Researcher: The target is an anti-sigma factor antagonist from Spirochaetota: MKYVLEEGKGSVTIKIEEELLNTQNSEELKTILNELYIKGNRQIEMDLSRVKATNSSGIGKILFFYKKLSEEGGSLKIKAISKDLKETFKLLRLDKLFNL

The starting design is a 94-residue minibinder: GELSEEEVERLLELFEMAAVLFFFARENGDEEVYEIFLESLRDLLEEIEDEEIVEDFIEEFYDEFDFDEELYDDFADIVRRVYREAQRERRRRQ

Structure prediction before any mutation:
């Protein structure tokens, strides 16, 4: 999976450089997010501006880390999102959860 | 209404994503995500007049995932109940 990590003050941003967040690269995303978590990151931002579509695996991984970080006083936020993916999130009513 | 093959495929993709919301909510006891699931499910099912499409969605989801069978049965019951409520509302408006 193509991605870029950007470190800020007290947070890290993962920018996904794929147009599809499918089953295979969702597993890779899980691995990357878990490594960030193990290193002590608790404020993680996702830039999904290049992601046009996803599936149930992608949604599941995003929800899993959202909850995991929230339970420890951290956060998983969506910093940016494409128009197409935002429409999918709205259809699933996930825009409420992520304040999109 | 009559749905194109492409529209049915899109609805199935959204249905599978909604199903993940259900299982996530049940596993975590998350009422907020559960309400999101119910709202998204109602929206997805509103435009489906043919109940056989809904049953096909339930069956495909069950066959594609290795989830707790009791949770599958609960999911299927909820989907059928939401669909039947939408059908009763549609008939009342006639």
């Amino acid at each position: 999976m193509k991605y870029v990590l950007e470190e800020g003050k007290g947070s890290v941003t993962i920018k996904i450089e794929e147009e599809l967040l499918n089953t295979q690269n969702s597993e890779e995303l899980k691995t990357i997010l878990n490594e960030l978590y193990i290193k002590g990151n608790r404020q993680i931002e996702m830039d999904l501006s290049r992601v046009k579509a996803t599936n149930s695996s992608g949604i599941g991984k995003i929800l899993f880390f959202y909850k995991k970080l929230s339970e420890e006083g951290g956060s998983l936020k969506i910093k940016a999102i494409s128009k197409d993916l935002k429409e999918t999130f709205k259809l699933l009513r996930l825009d409420k959860l992520f304040n999109l | 209404g009559e749905l194109s093959e492409e529209e049915v495929e899109r609805l199935l993709e959204l249905f599978e994503m909604a199903a993940v919301l259900f299982f996530f909510a049940r596993e975590n006891g998350d009422e907020e995500v559960y309400e999101i699931f119910l709202e998204s499910l109602r929206d997805l099912l509103e435009e489906i007049e043919d109940e056989e499409i809904v049953e096909d969605f339930i069956e495909e989801f069950y066959d594609e995932f290795d989830f707790d069978e009791e949770l599958y049965d609960d999911f299927a019951d909820i989907v059928r109940r939401v669909y039947r409520e939408a059908q009763r509302e549609r008939r009342r408006r006639q």

Where do they meet?

Modeller: The binder's first two helices cover a hydrophobic patch that includes target Ile59, Leu63, Leu91, Leu92, Leu94 and Leu97, bordered by positively charged Lys67, Arg93 and Lys96. All structures and outcomes here are computed predictions, not measurements.

Researcher: Take the binder swaps Glu32 to Ile, Asp77 to Arg and Arg90 to Val. What happens?

Modeller: Glu32, in helix 2, rests against target Leu97, while the other two sit in helix 4 without lasting target contact. The variant is predicted to be damaging relative to the parent sequence, meaning the best design so far. Ile32 hardly reaches Leu97. That may contribute, though the altered charges could also matter.

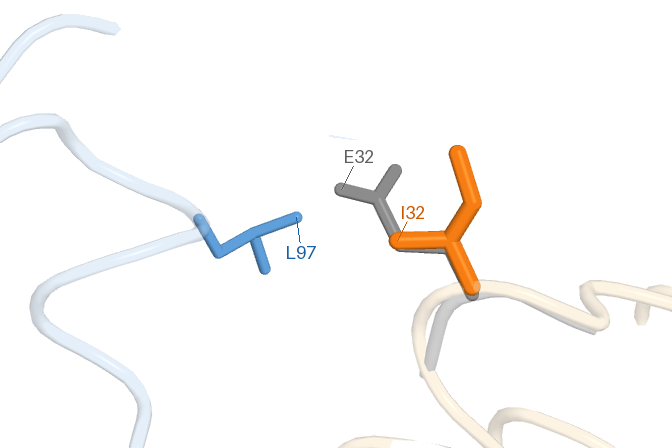
Glu32 to Ile beside target Leu97, with the old side chain gray, the new one orange and the target blue. Throughout, dashed lines are the polar contacts of just the one model drawn; the text counts only contacts that most of the models share.

Researcher: What about Glu32 to Arg, Val33 to Leu and Ser40 to Tyr, all in helix 2?

Modeller: Glu32 meets target Leu97, Val33 grazes it, and Ser40 lies against Leu92. The predicted effect is strongly negative. Arg32 and Leu33 only brush the target. Tyr40 reaches target Leu91 and Leu92, but helix 1 loses contacts with Ile59, Thr88 and Leu91, suggesting that the ring crowds the interface.

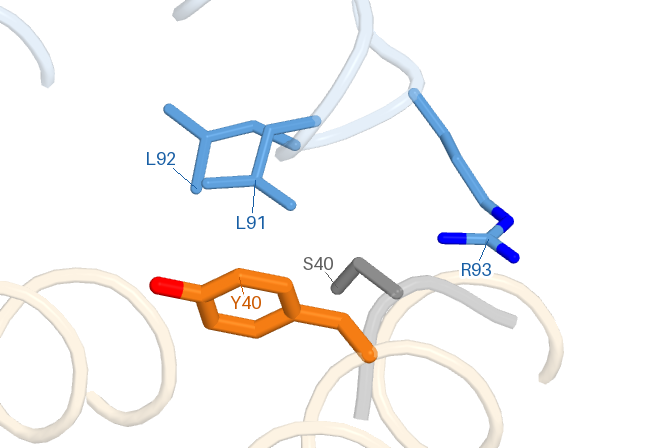
Ser40 to Tyr, with target Leu91, Leu92 and Arg93.

Researcher: And Glu16 to Asp, Val20 to His and Phe24 to Trp in helix 1?

Modeller: Glu16 skims target Ser56, Val20 sits against it, and Phe24 touches Leu63 and Lys67. This combination is predicted to be damaging. Asp16 gains a hydrogen bond to Ser56 and the others keep their partners, but contacts with target Ile59, Leu94 and Lys96 are lost elsewhere. The larger rings may shift the binder.

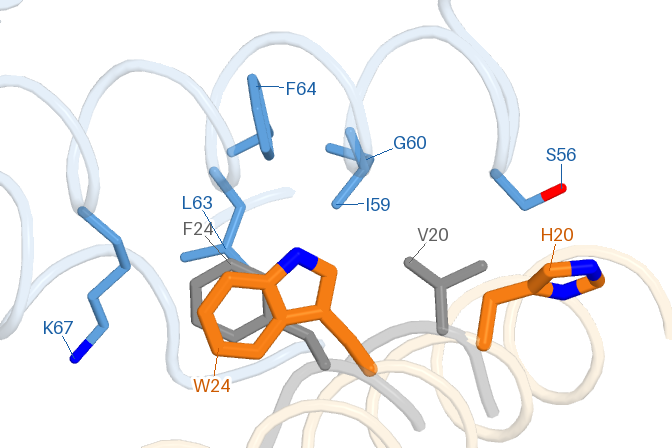
Phe24 to Trp and Val20 to His, with target Ser56, Ile59, Leu63 and Lys67.

Researcher: How do Val33 to Ile and Ser40 to Ala fare?

Modeller: Val33 only just reaches target Leu97, and Ser40 contacts Leu92. The pair is predicted to be advantageous, and this becomes the parent sequence. Ile33 now settles against Leu97, while Ala40 keeps Leu92. Longer reach at 33 and removal of a hydroxyl beside a leucine could both help.

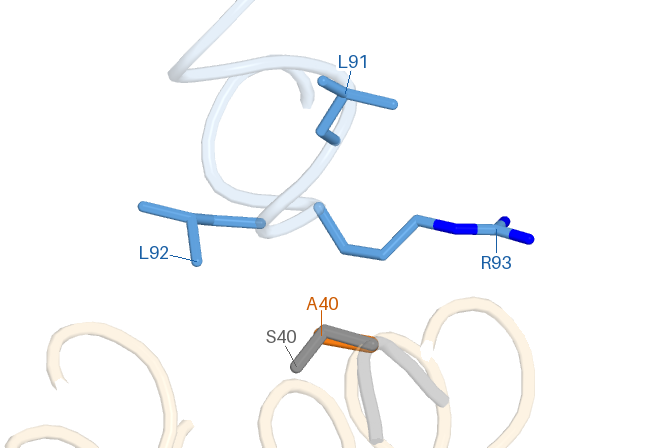
Ser40 to Ala, with target Leu91, Leu92 and Arg93.

Researcher: What comes of Leu14 to Asn, Met17 to Phe and Ala40 to Leu?

Modeller: In helix 1, Leu14 touches target Leu91, and Met17 nestles among Asn55, Ser56, Ile59, Thr88 and Leu92. Ala40 also meets Leu92. The variant is predicted to be severely damaging. It has no reliable placement on the target, so its contacts are unknown. Possibly a rigid ring cannot follow methionine's flexible path, or Leu40 lacks room.

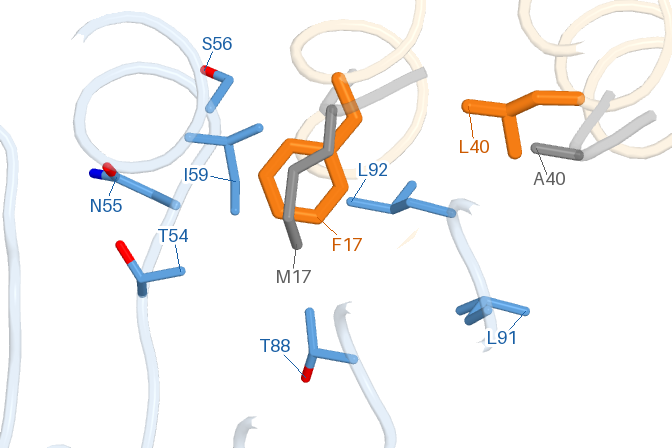
Met17 to Phe and Ala40 to Leu, with target residues including Ile59, Thr88 and Leu92.

Researcher: Consider Met17 to Gln, Ala40 to Pro and Asp43 to Trp.

Modeller: Met17 and Ala40 share target Leu92, and Asp43 in helix 2 forms a salt bridge with Arg93. The predicted effect is strongly negative, and the bound arrangement is uncertain. Proline may disrupt helix 2, while glutamine brings a polar amide to a partly hydrophobic site.

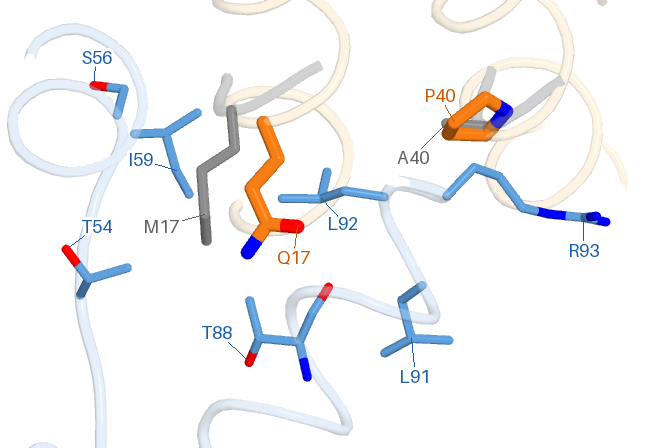
Met17 to Gln and Ala40 to Pro, overlaid on the parent's pose near target Ile59, Thr88 and Leu92.

Researcher: What about Ile36 to Leu, Glu47 to Gln and Tyr83 to His?

Modeller: Ile36 in helix 2 lies against target Arg93 and Leu97. Binder Glu47 and Tyr83, in helices 2 and 4, have no regular target partner. The predicted effect is positive, so all three enter the parent sequence. Leu36 contacts Arg93 and Lys96, perhaps fitting their hydrocarbon stems better. The other two stay off the target but could contribute indirectly.

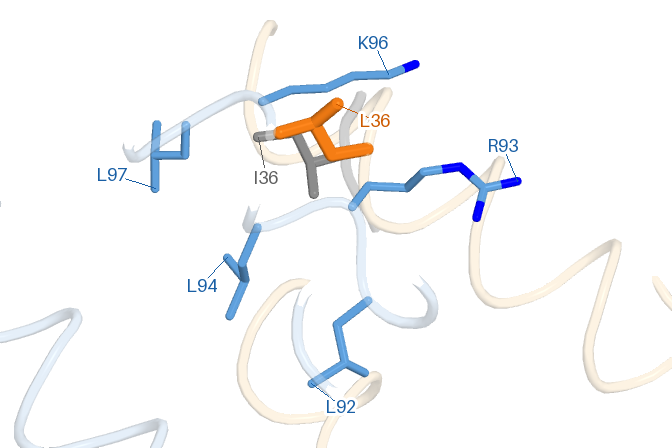
Ile36 to Leu, with target Leu92, Arg93, Leu94, Lys96 and Leu97.

Researcher: And Met17 to Ser, Phe24 to Tyr and Asn28 to Tyr?

Modeller: Met17 now touches target Thr54 as well as its earlier partners. Further along helix 1, Phe24 meets target Leu63 and shares Lys67 with Asn28. These swaps are predicted to be damaging. Tyr24 hydrogen bonds to the backbone of target Leu63 and Phe64, and Tyr28 keeps Lys67. However, Ser17 retains only Leu92, and binder Arg10 loses its hydrogen bond to target Thr88. Emptying methionine's space probably outweighs the gains.

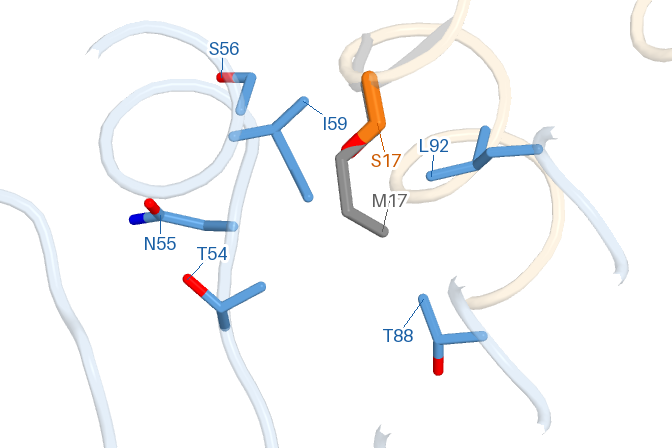
Met17 to Ser, with target Thr54, Asn55, Ser56, Ile59, Thr88 and Leu92.

Researcher: What do Glu13 to Ser and Glu16 to Arg do?

Modeller: Both lie in helix 1, where Glu13 has no consistent partner and Glu16 grazes target Ser56. They are predicted to be tolerated, without gain, so the parent sequence stays. The replacements are just as peripheral, which may explain why. Arg10's bond to target Thr88 disappears, suggesting it is dispensable.

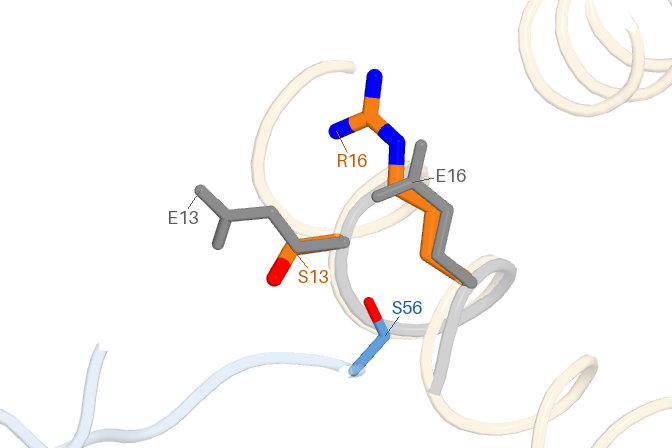
Glu16 to Arg and Glu13 to Ser, with target Ser56.

Researcher: How about Arg10 to Tyr, Leu21 to Asp and Asp43 to Leu?

Modeller: Arg10 bonds to target Thr88, Leu21 in helix 1 presses against Leu63 and Leu94, and Asp43 pairs with Arg93. The predicted effect is sharply negative. No dependable binding geometry emerges. Placing a carboxylate between two leucines is a likely cause, although that swap is not isolated.

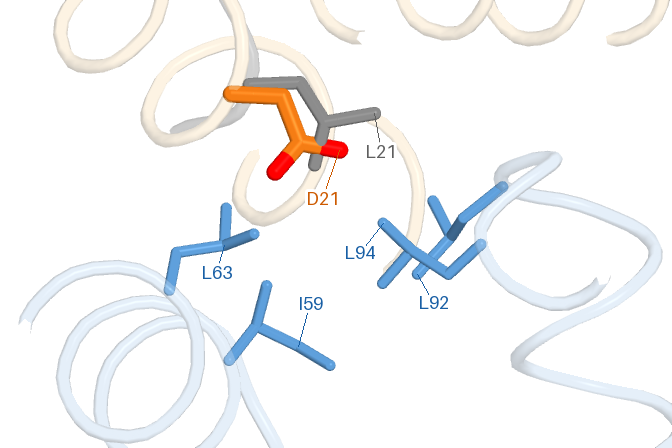
Leu21 to Asp, overlaid on the parent's pose with target Ile59, Leu63, Leu92 and Leu94.

Researcher: Take Arg10 to Leu, Leu14 to Tyr and Ala40 to Val.

Modeller: The original residues contact target Thr88, Leu91 and Leu92, respectively. This variant is predicted to be damaging. Leu10 lets go, Tyr14 takes over the hydrogen bond to Thr88, and Val40 adds Arg93. Elsewhere, contacts with target Thr54, Leu63 and Lys96 are lost, so extra bulk may change how the helices sit.

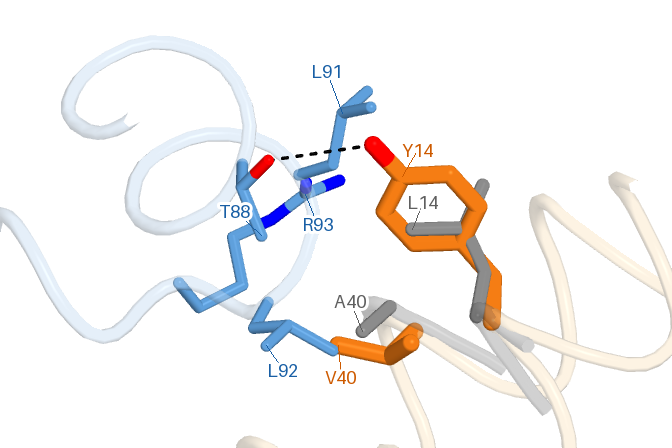
Leu14 to Tyr and Ala40 to Val, with target Thr88, Leu91, Leu92 and Arg93.

Researcher: What happens with Gly1 to Pro, Phe24 to Val and Asp43 to Ser?

Modeller: Gly1 is at the free tip of the chain, Phe24 spans target Leu63 and Lys67, and Asp43 pairs with Arg93. The predicted effect is neutral, and the swaps are not kept. Pro1 stays free, Val24 holds only Leu63, and Ser43 gives up the salt bridge. Binder Asp30 and Ile33 pick up Lys67, possibly compensating.

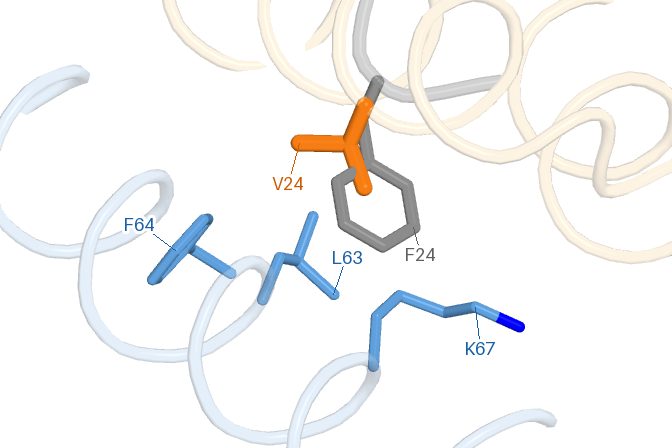
Phe24 to Val, with target Leu63, Phe64 and Lys67.

Researcher: And Leu14 to Phe, Ala18 to Leu and Phe24 to Ile?

Modeller: Along helix 1, Leu14 meets target Leu91, Ala18 skims Leu92, and Phe24 covers Leu63 and Lys67. The set is predicted to be tolerated, leaving the parent sequence unchanged. Phe14 and Leu18 both engage Leu92, and Ile24 trades Lys67 for Phe64. Other contacts come and go, so this looks like an equivalent way to cover the hydrophobic patch.

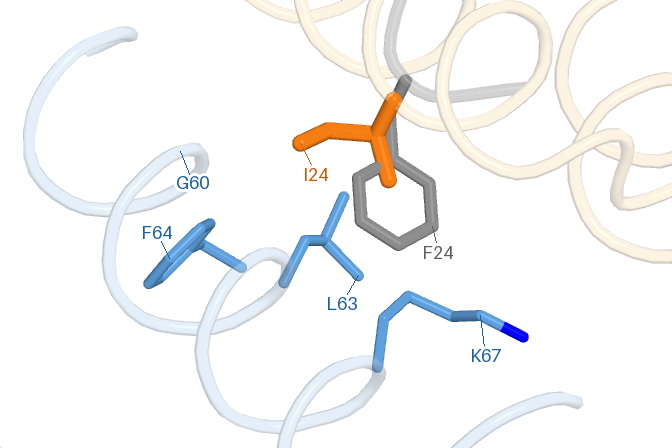
Phe24 to Ile, with target Gly60, Leu63, Phe64 and Lys67.

Researcher: What about Phe24 to Leu with Leu36 to Ser?

Modeller: Phe24 contacts target Leu63 and Lys67, while Leu36 lies along Arg93 and Lys96. Little change is predicted, and neither swap is carried forward. Leu24 keeps Leu63, Ser36 hydrogen bonds to the Arg93 backbone, and neighbouring binder residues gain contacts with Lys67 and Leu97. These may offset the smaller side chains.

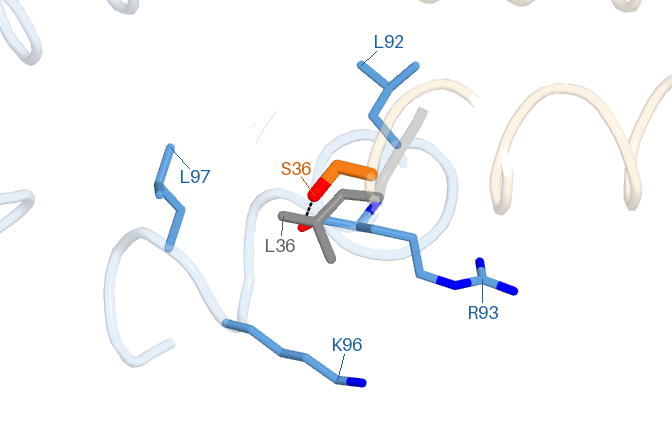
Leu36 to Ser, with target Leu92, Arg93, Lys96 and Leu97.

Researcher: And Leu36 to Gln with Glu39 to His?

Modeller: Both helix 2 residues contact target Arg93 and Lys96, Glu39 through salt bridges. The pair is predicted to be highly damaging. Both replacements still touch Arg93, but neither holds Lys96, and the bridges are gone. Weakening both positions along this positive edge may be the problem.

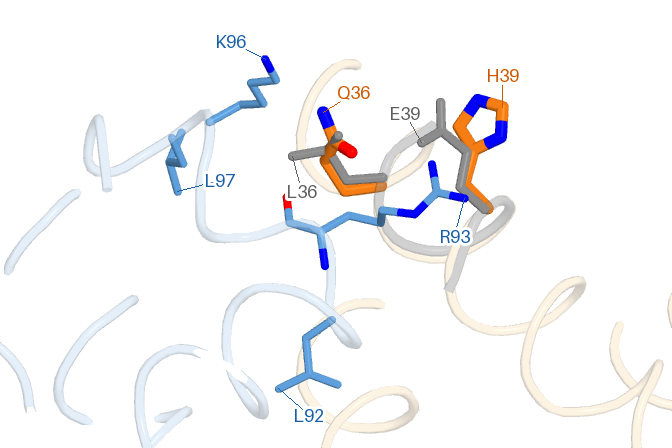
Leu36 to Gln and Glu39 to His, with target Leu92, Arg93, Lys96 and Leu97.

Researcher: How do Glu16 to Tyr, Ile33 to Leu and Asp43 to His fare?

Modeller: Glu16 brushes target Ser56, Ile33 rests on Leu97, and Asp43 bridges to Arg93. The predicted effect is strongly negative. Tyr16 remains marginal, Leu33 scarcely reaches Leu97, and His43 lies against Leu91 and Arg93 without a salt bridge. The tolerated Ser43 variant also lacks that bridge, so bulk at 43 or poorer fit at 33 seems the likelier cause.

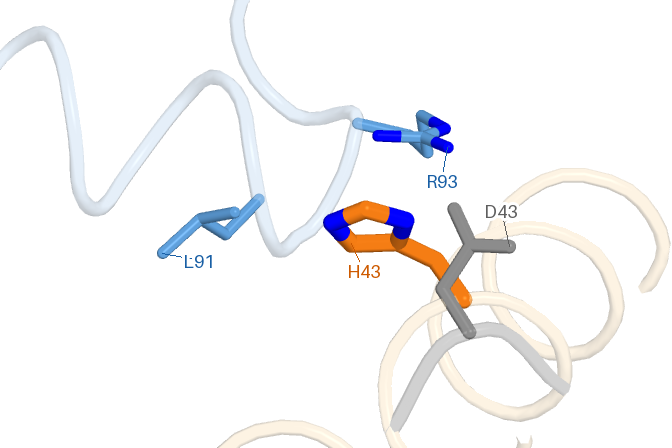
Asp43 to His, with target Leu91 and Arg93.

Researcher: What of Glu39 to Asp and Phe65 to Ala?

Modeller: Glu39 pairs with target Arg93 and Lys96, and Phe65, in a binder loop, grazes target Ser56. The swaps are predicted to be tolerated but are not adopted. Ala65 has no lasting contact, and Asp39 touches Arg93 without either salt bridge. Negative charge nearby may be enough.

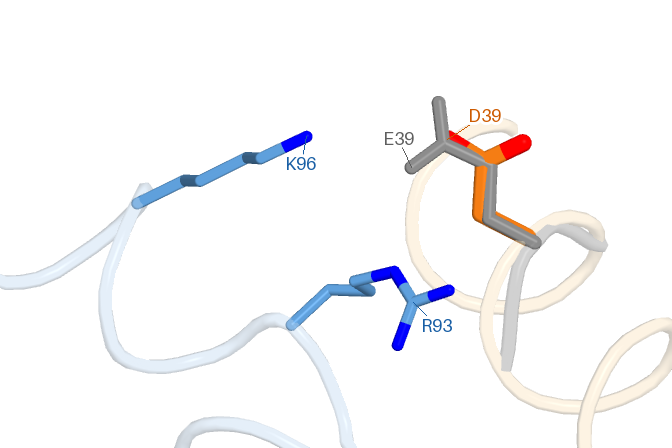
Glu39 to Asp, with target Arg93 and Lys96.

Researcher: And Leu12 to Glu with Ala19 to Ser?

Modeller: Neither helix 1 residue consistently meets the target. The predicted effect is neutral, so the parent sequence stands. Both replacements remain outside the interface, which probably explains it, although binder Met17 loses target Ser56.

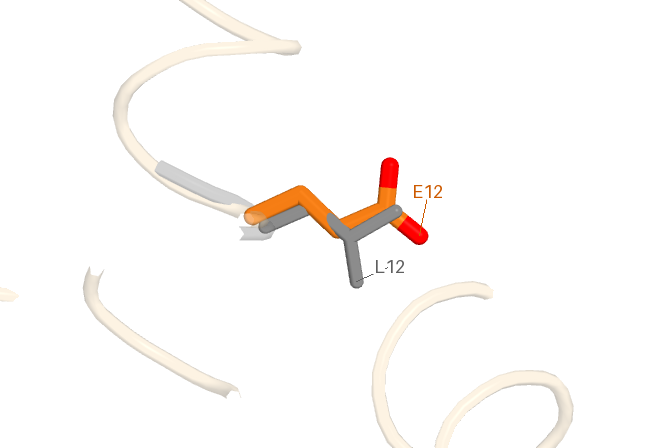
Leu12 to Glu, with no target residue near enough to show.

Researcher: Which design is best overall?

Modeller: The one carrying Val33 to Ile, Ile36 to Leu, Ser40 to Ala, Glu47 to Gln and Tyr83 to His. It is predicted to be far better than the start, with a confidently modelled interface.

Its sequence is: GELSEEEVERLLELFEMAAVLFFFARENGDEEIYELFLEALRDLLEQIEDEEIVEDFIEEFYDEFDFDEELYDDFADIVRRVHREAQRERRRRQ

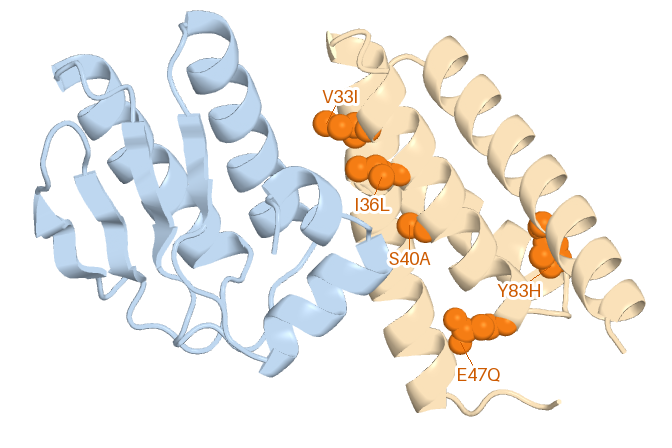
The final complex, with the target pale blue, the binder pale orange and side chains changed from the start as orange spheres.

Researcher: What does this target want from a binder?

Modeller: Because the swaps come in groups, the rules for single positions are inferences. The predictions favor a hydrophobic face on helix 1, with flexible Met17 reaching target Ile59 and Leu92, Leu21 against Leu63 and Leu94, and Leu or Phe at 14 on Leu91. Position 24 accepts Phe, Val, Ile or Leu. On helix 2, they favor Ile33 against target Leu97, small Ala40 against Leu92, and Leu36 with an acidic residue at 39 beside Arg93 and Lys96.

Individual polar links from binder Arg10 and Asp43 appear negotiable. The predictions argue against replacing Met17, putting charge at 21, using Leu at 33, introducing proline or bulk at 40, enlarging 43, or giving up Leu36 and the charge at 39 together.